# A minibinder against glucose-inhibited division protein B

## The covered surface

The binder covered a set of strands and their adjoining loops on glucose-inhibited division protein B from Gammaproteobacteria, a surface mixing charged, aromatic and small nonpolar residues. Every structure and binding outcome here came from prediction, and none was measured.

Target sequence: MKAWTSGLLVLALLGCGDQAPREAPLQMLVADPGSFDGQRVATQGVVRHFEAPLHYWIEDAALNRVELFPREAAAPLLGREVRVVGTFRYAPGVGRSLSLETIRPLAAE

Starting binder, 87 residues: NRIYEAIDRLAEEYLEEVRRRPFTKKEFEEFLMILYFRLRDLEAEMGLTLEEKREYYEYGEEMMDFINKYYYALREYRGEEEEEEEQ

Co-folded model of the target and the binder:
Amino acid sequence: MKAWTSGLLVLALLGCGDQAPREAPLQMLVADPGSFDGQRVATQGVVRHFEAPLHYWIEDAALNRVELFPREAAAPLLGREVRVVGTFRYAPGVGRSLSLETIRPLAAE
Amino acid sequence: NRIYEAIDRLAEEYLEEVRRRPFTKKEFEEFLMILYFRLRDLEAEMGLTLEEKREYYEYGEEMMDFINKYYYALREYRGEEEEEEEQ
Repeated sequence: MKAWTSGLLVLALLGCGDQAPREAPLQMLVADPGSFDGQRVATQGVVRHFEAPLHYWIEDAALNRVELFPREAAAPLLGREVRVVGTFRYAPGVGRSLSLETIRPLAAE
Repeated sequence: NRIYEAIDRLAEEYLEEVRRRPFTKKEFEEFLMILYFRLRDLEAEMGLTLEEKREYYEYGEEMMDFINKYYYALREYRGEEEEEEEQ
């Protein structure tokens, strides 16, 4: 049985966090954005928009909001509850945003 | 109301600039996005409750929409051509 632990060791090395996005609810992204700046994150919420100027964001029931870019990726999902994966950015004058890698609906109906 | 006063004060800077000089549509879109991000920074500084956040976002959106409509009305009044510059 110690040969099994050798296989587990290899799996642990192969499964490092660089390949999996960091799971972060919108509440955490809003409350502690510096901890996530530059990191690949996964989160969920509802896609909303405003037209003047045209921009999209993901939000939860507490109105925690993170901008979604590019607009073209978010637009087809307007009004849907979604899971997103992307690179999170936080900086003065830019706010809290995700550069989308994937966006997909959560609820089927 | 401290939300209205805060948003009004910030938005007036941007409204004055729109009055001062012409913007291309592309310049204006970028300018308005800068204001939007400034409003998000201001919201984060104010420590708002959930009900205050609702009011903040609602009034902020109304102000952004007003500035947008004001810009297009001003362009029409000035007789400015519709131009889009390719970069």

Binder helix 2 ran from target P53 past H55 and E67 to the G93–G95 stretch, while helix 3 lay against target F50, A52, A62, L63 and R65. A script chose the substitutions. Each mutant was built on and compared with the reference, the best design up to that point.

## Helix 2 across the strands

Basically, L32I with F37I pushed predicted binding downward. Binder position 32 still met target P53. Binder F37, however, had spanned target E67, V94 and G95, and isoleucine reached only V94. That shrinking footprint was a plausible cause, though the substitutions were not separated.

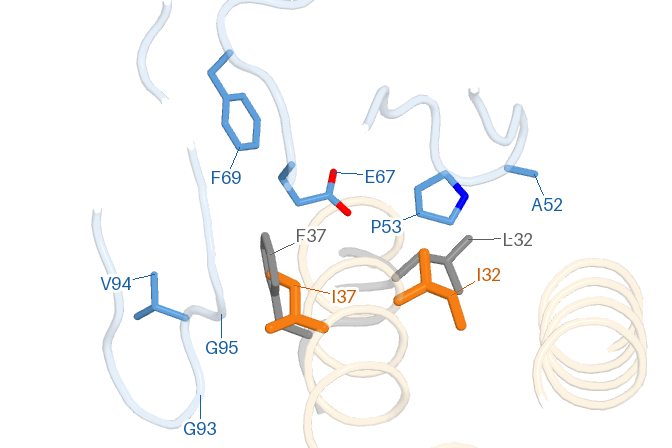
F37I and L32I near target P53, E67 and V94, with old side chains gray, new ones orange and target residues blue. Each close-up shows one of several predicted models, with close polar atoms joined by dashes; the text counts only contacts that most of the models share.

For Y36R with Y57Q, the computed result was a gain over the reference. Binder Y36 had hydrogen-bonded to target E67, whereas arginine bonded to target H55 and lay along it. On helix 3, glutamine gave up the tyrosine's contact with target L63 but added a hydrogen bond to target R65. Binder D41 also gained a salt bridge to target R96. Better-placed polar partners may have helped, and both substitutions were carried forward.

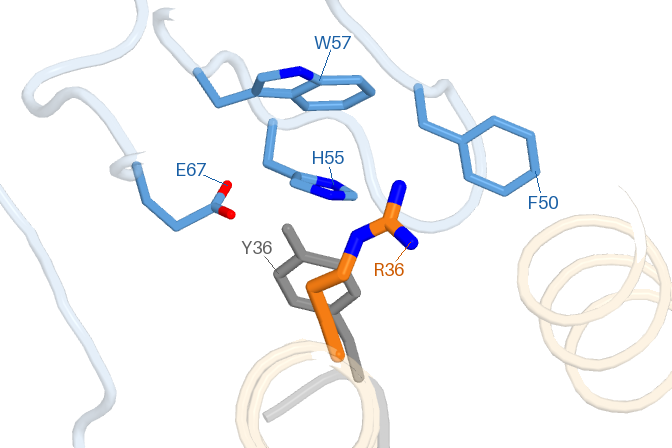
Y36R with target F50, H55, W57 and E67.

The D41V and N68D mutant was predicted to be far less able to bind, and could not be placed reliably on the target. Valine could not keep binder D41's salt bridge to target R96, and aspartate put a charge where binder N68 had touched target A52. Either might have been costly.

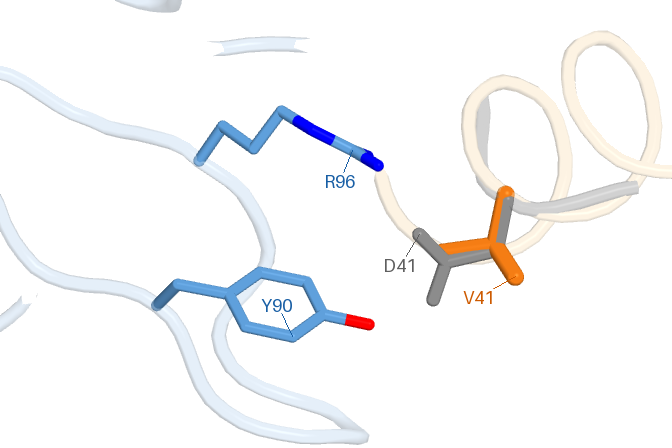
D41V laid onto the earlier design's pose, with target Y90 and R96.

Modelled binding after F37I and E43D was far worse than that of the reference. The shorter acid at binder position 43 kept its salt bridge to target R65. Isoleucine again touched only target V94, where phenylalanine had also covered E67, F69 and G95, so suspicion fell mainly on losing the ring.

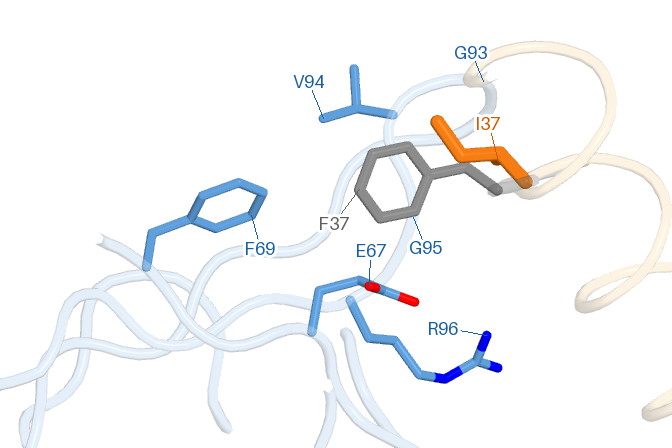
F37I with target E67, F69, V94 and G95.

Here is what M33F and R40K did: they lowered predicted affinity sharply, leaving no dependable binding geometry. Binder M33 had rested against target P53 and H55, where a rigid ring might fit poorly. Binder R40 had lain along target R65 and paired with E67, and lysine kept its charge but lacked its reach and flat guanidinium group.

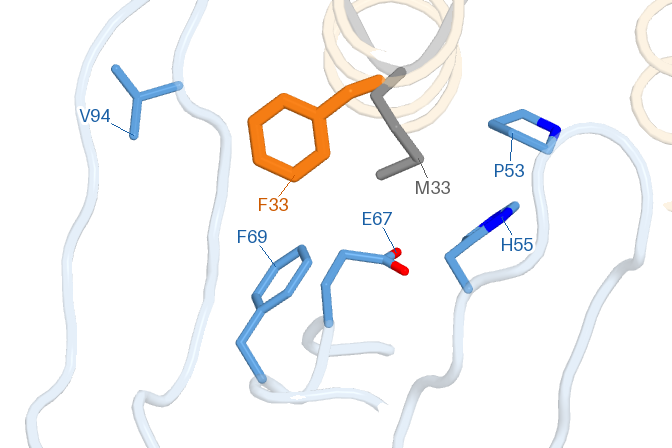
M33F laid onto the earlier design's pose, with target P53, H55 and E67.

## Helix 3 and the neighboring loops

Our model suggested that I34S with N68M enhanced recognition of the target. Binder I34 had only grazed target G93, and serine made no lasting contact. Methionine at binder position 68 reached both target A52 and P53, where asparagine had met only A52, and binder M33 gained contact with target E67. A flexible nonpolar chain plausibly suited that alanine–proline loop. Both substitutions entered the reference.

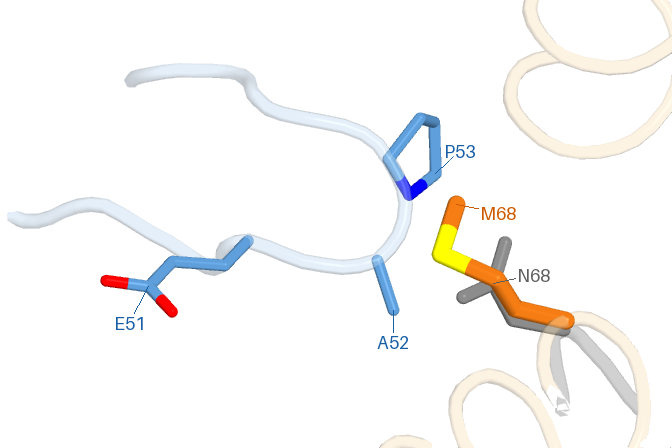
N68M with target E51, A52 and P53.

R36D with M64L pushed predicted binding downward. Aspartate lost binder R36's hydrogen bond to target H55 and set a negative charge near target E67. The salt bridges from binder R40 to target E67 and binder E43 to target R65 also disappeared. Binder position 64 made only glancing contacts before and after, so the charge reversal seemed the likelier cause.

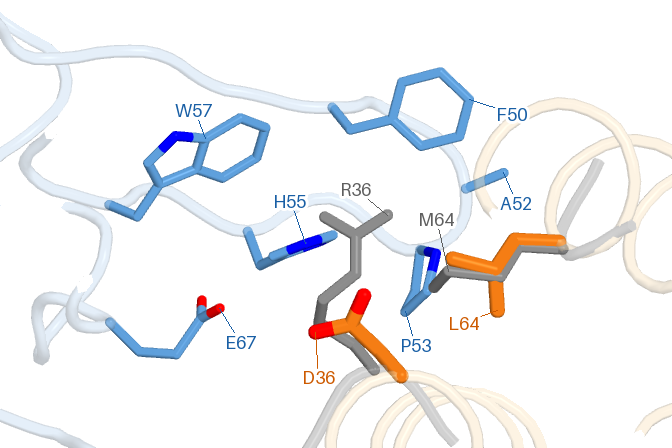
R36D and M64L with target F50, A52, H55 and E67.

For L50F with D65L, the computed result was a large loss, with no trustworthy placement. Binder L50 had fitted against target A62 and L63, where a ring might have been too bulky. Binder D65 had only brushed target F50 and A52. This mutant alone could not assign the blame.

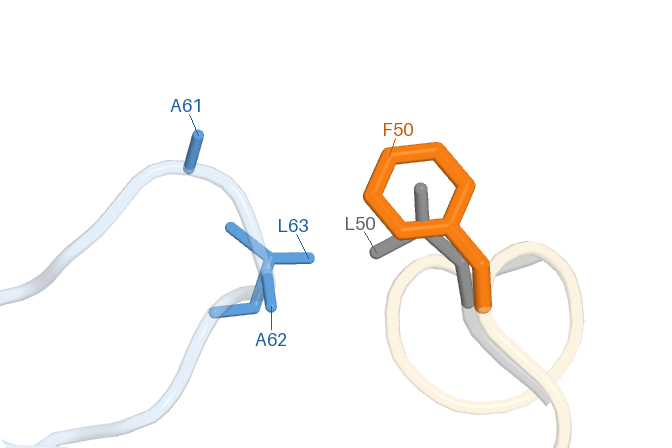
L50F laid onto the earlier design's pose, with target A61, A62 and L63.

G60M with M64Q was predicted to leave the binder far less able to bind, and its position on the target became uncertain. Binder G60 had made no consistent contact, and binder M64 had skimmed target F50, A52, P53 and H55. Such light contacts did not explain the result, though crowding by the new methionine was possible.

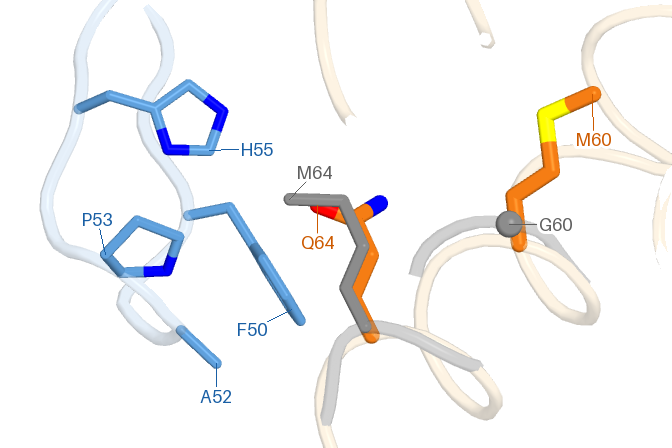
M64Q and G60M laid onto the earlier design's pose, with target F50, A52, P53 and H55.

Modelled binding after E29S and Q57M was far worse than that of the reference. Serine kept only a trace of binder E29's contact with target P53. Methionine at binder position 57 touched target W57 and R65 but lost glutamine's hydrogen bond to R65. The added nonpolar contact apparently did not offset the two losses.

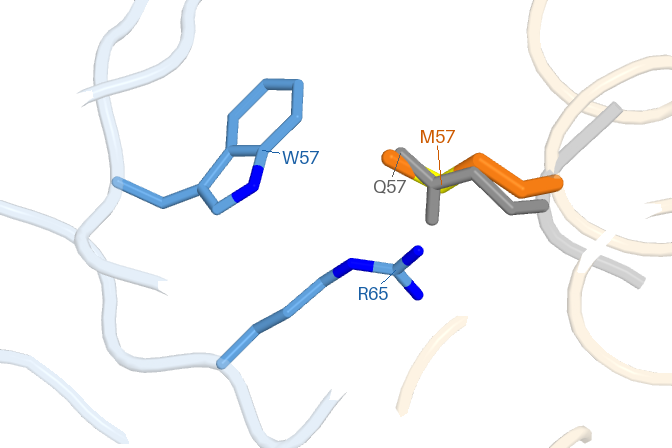
Q57M with target W57 and R65.

E43G with M68L lowered predicted affinity steeply, and no credible complex emerged. Glycine removed binder E43's salt bridge to target R65 and may have loosened helix 2. Leucine, branched and shorter than binder M68, might have fitted target A52 and P53 less well.

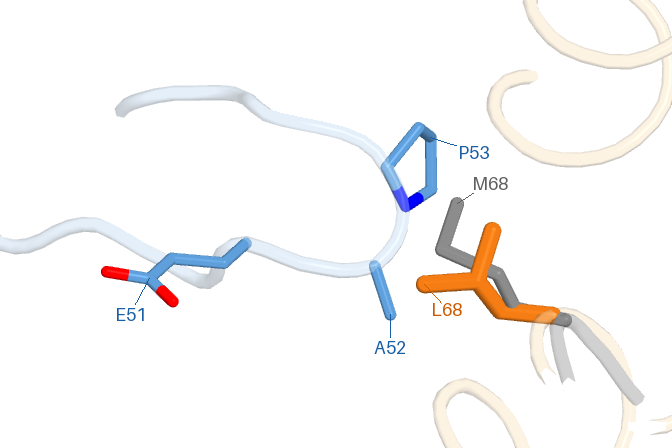
M68L laid onto the earlier design's pose, with target E51, A52 and P53.

## The patch around target H55, R65 and E67

Our model suggested that M33D with R38T greatly hindered recognition, giving no reliable pose. Binder M33 had covered target P53, H55 and E67, so aspartate probably put a poorly solvated charge beside another acid. Binder R38 had merely skimmed target G93, making it the weaker suspect.

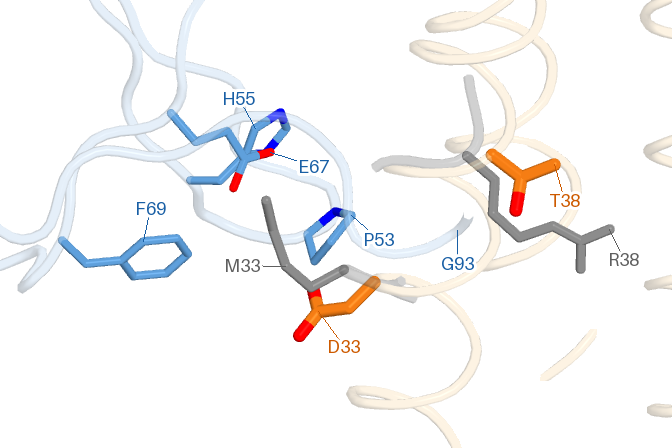
M33D and R38T with target P53, H55, E67 and G93.

F37L with R40L pushed predicted binding far downward. Of binder F37's partners, leucine kept only target E67. At binder position 40, leucine still lay against target R65 and gained a backbone hydrogen bond to target R96, but the salt bridge to E67 was gone. Removing the like-charge pairing with R65 evidently did not compensate.

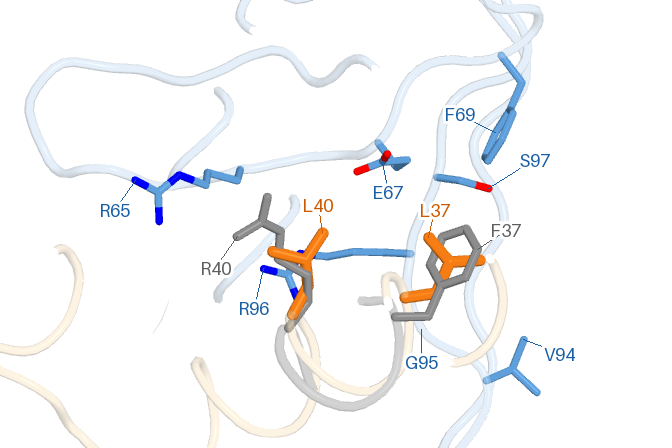
F37L and R40L with target R65, E67, F69, V94 and R96.

For Q57Y with M68N, which restored two starting residues, the computed result was a large loss. Tyrosine regained target L63 but dropped the hydrogen bond to target R65, and asparagine kept target A52 but lost P53. The salt bridges of binder D41 and E43 vanished too. This supported keeping binder Q57 and M68 without showing which mattered more.

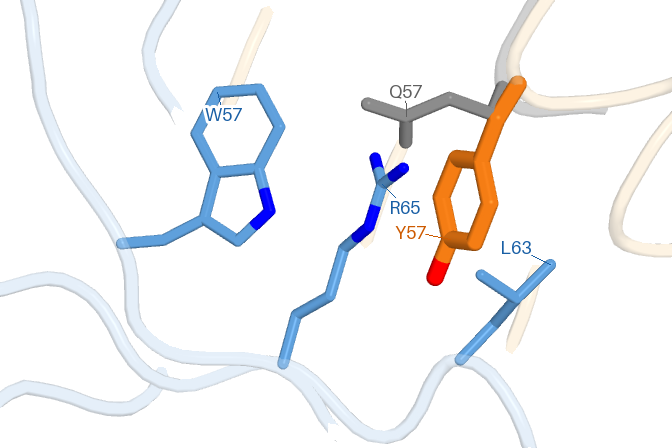
Q57Y with target W57, L63 and R65.

The R36Y and F37A mutant was expected to be less able to bind. Tyrosine traded binder R36's hydrogen bond to target H55 for one to E67, while alanine touched only target G93 and V94. Binder R40 and D41 lost their salt bridges. The drop was milder than with F37L and R40L, so side-chain size at position 37 could not alone explain these outcomes.

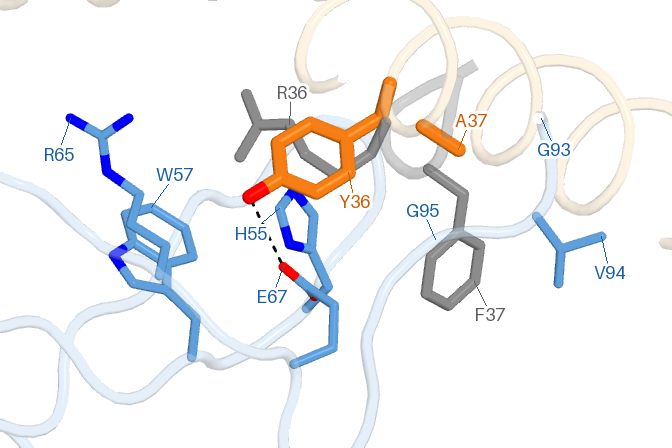
F37A and R36Y with target H55, E67, G93 and V94.

Modelled binding after R36T and D41V was far worse than that of the reference. Threonine still touched target H55 but lost the hydrogen bond and the contact with target E67. Valine only brushed target G95 and R96, where binder D41 had bonded to the G93 backbone and paired with R96. Both losses of polar contact probably contributed.

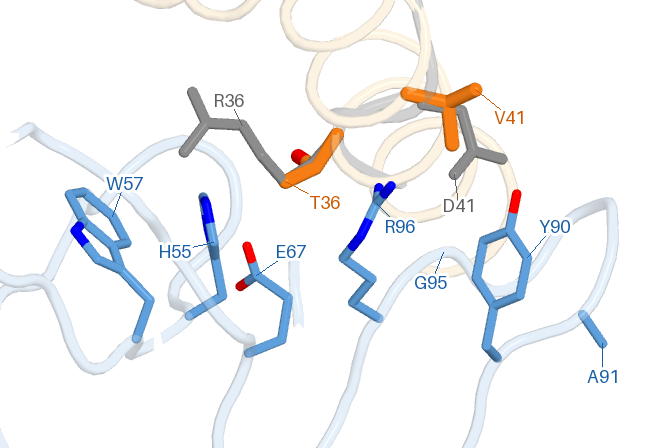
D41V and R36T with target H55, E67, G95 and R96.

## The rim of the interface

L32N with E61K cut predicted affinity severely, and the binder found no convincing position. Asparagine offered a polar group where binder L32 had met nonpolar target P53. Lysine reversed the charge of binder E61, which had rested on target F50, and may have been repelled by nearby target R65.

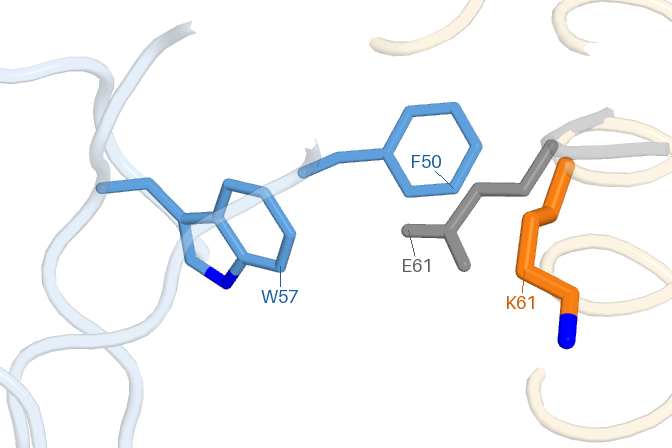
E61K laid onto the earlier design's pose, with target F50 and W57.

Our model suggested that A44V with D65L enhanced recognition, and both were kept. Binder V44 lightly touched target V30 as well as R96, which alanine had already grazed. Leucine at binder position 65 settled against target A52, which aspartate had only brushed, plausibly extending the nonpolar cover of that loop. D65L's presence here also pointed to L50F as the likelier problem in their earlier pairing.

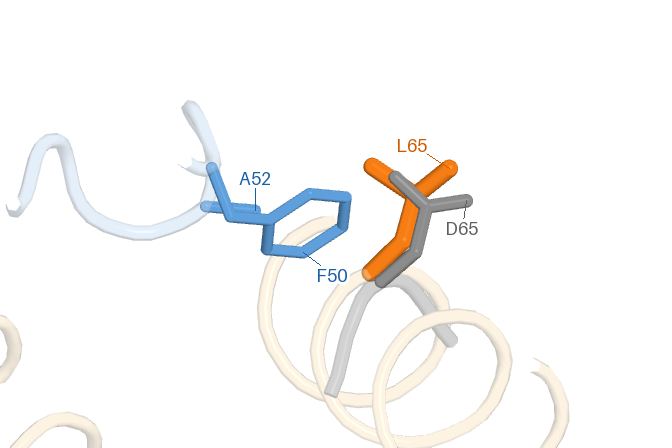
D65L with target F50 and A52.

## The whole interface

The best design carried Y36R, Y57Q, I34S, N68M, A44V and D65L. It was predicted to bind far better than the starting binder, with a confidently modelled interface.

Final sequence: NRIYEAIDRLAEEYLEEVRRRPFTKKEFEEFLMSLRFRLRDLEVEMGLTLEEKREYQEYGEEMMLFIMKYYYALREYRGEEEEEEEQ

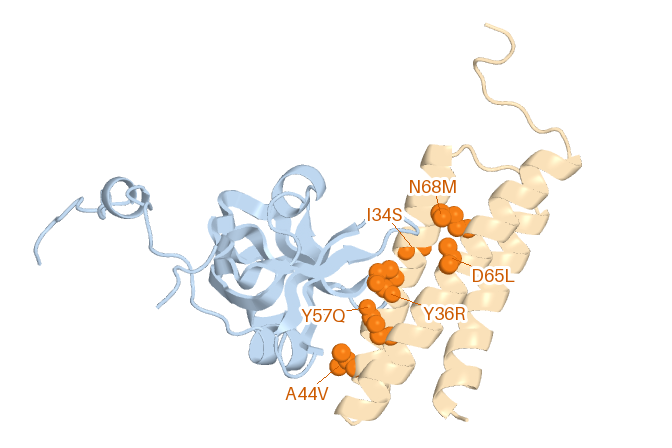
The final complex, with the target pale blue, the binder pale orange and side chains that differ from the start as orange spheres.

## What the target wants

On binder helix 2, the predictions favored an aromatic ring at position 37, where phenylalanine finally covered target E67, F69, V94, G95 and S97. Nonpolar L32 and flexible M33 covered target P53, helped by E29. Around them, the favored polar pairings were binder R36 with target H55, binder R40 with target E67, binder D41 with target R96 and the G93 backbone, and binder E43 with target R65.

On helix 3, they favored binder L50 against target A62 and L63, a hydrogen-bonding glutamine at 57 for target R65, and binder E61 against target F50. Nonpolar L65 and M68 suited target A52.

The predictions disfavored mutants with smaller aliphatic residues at binder position 37, acids at 33 or 36 near target E67, added bulk at 50 or 60, or broken salt bridges at 40, 41 and 43. Because every mutant carried two substitutions, each single-position preference remained an inference.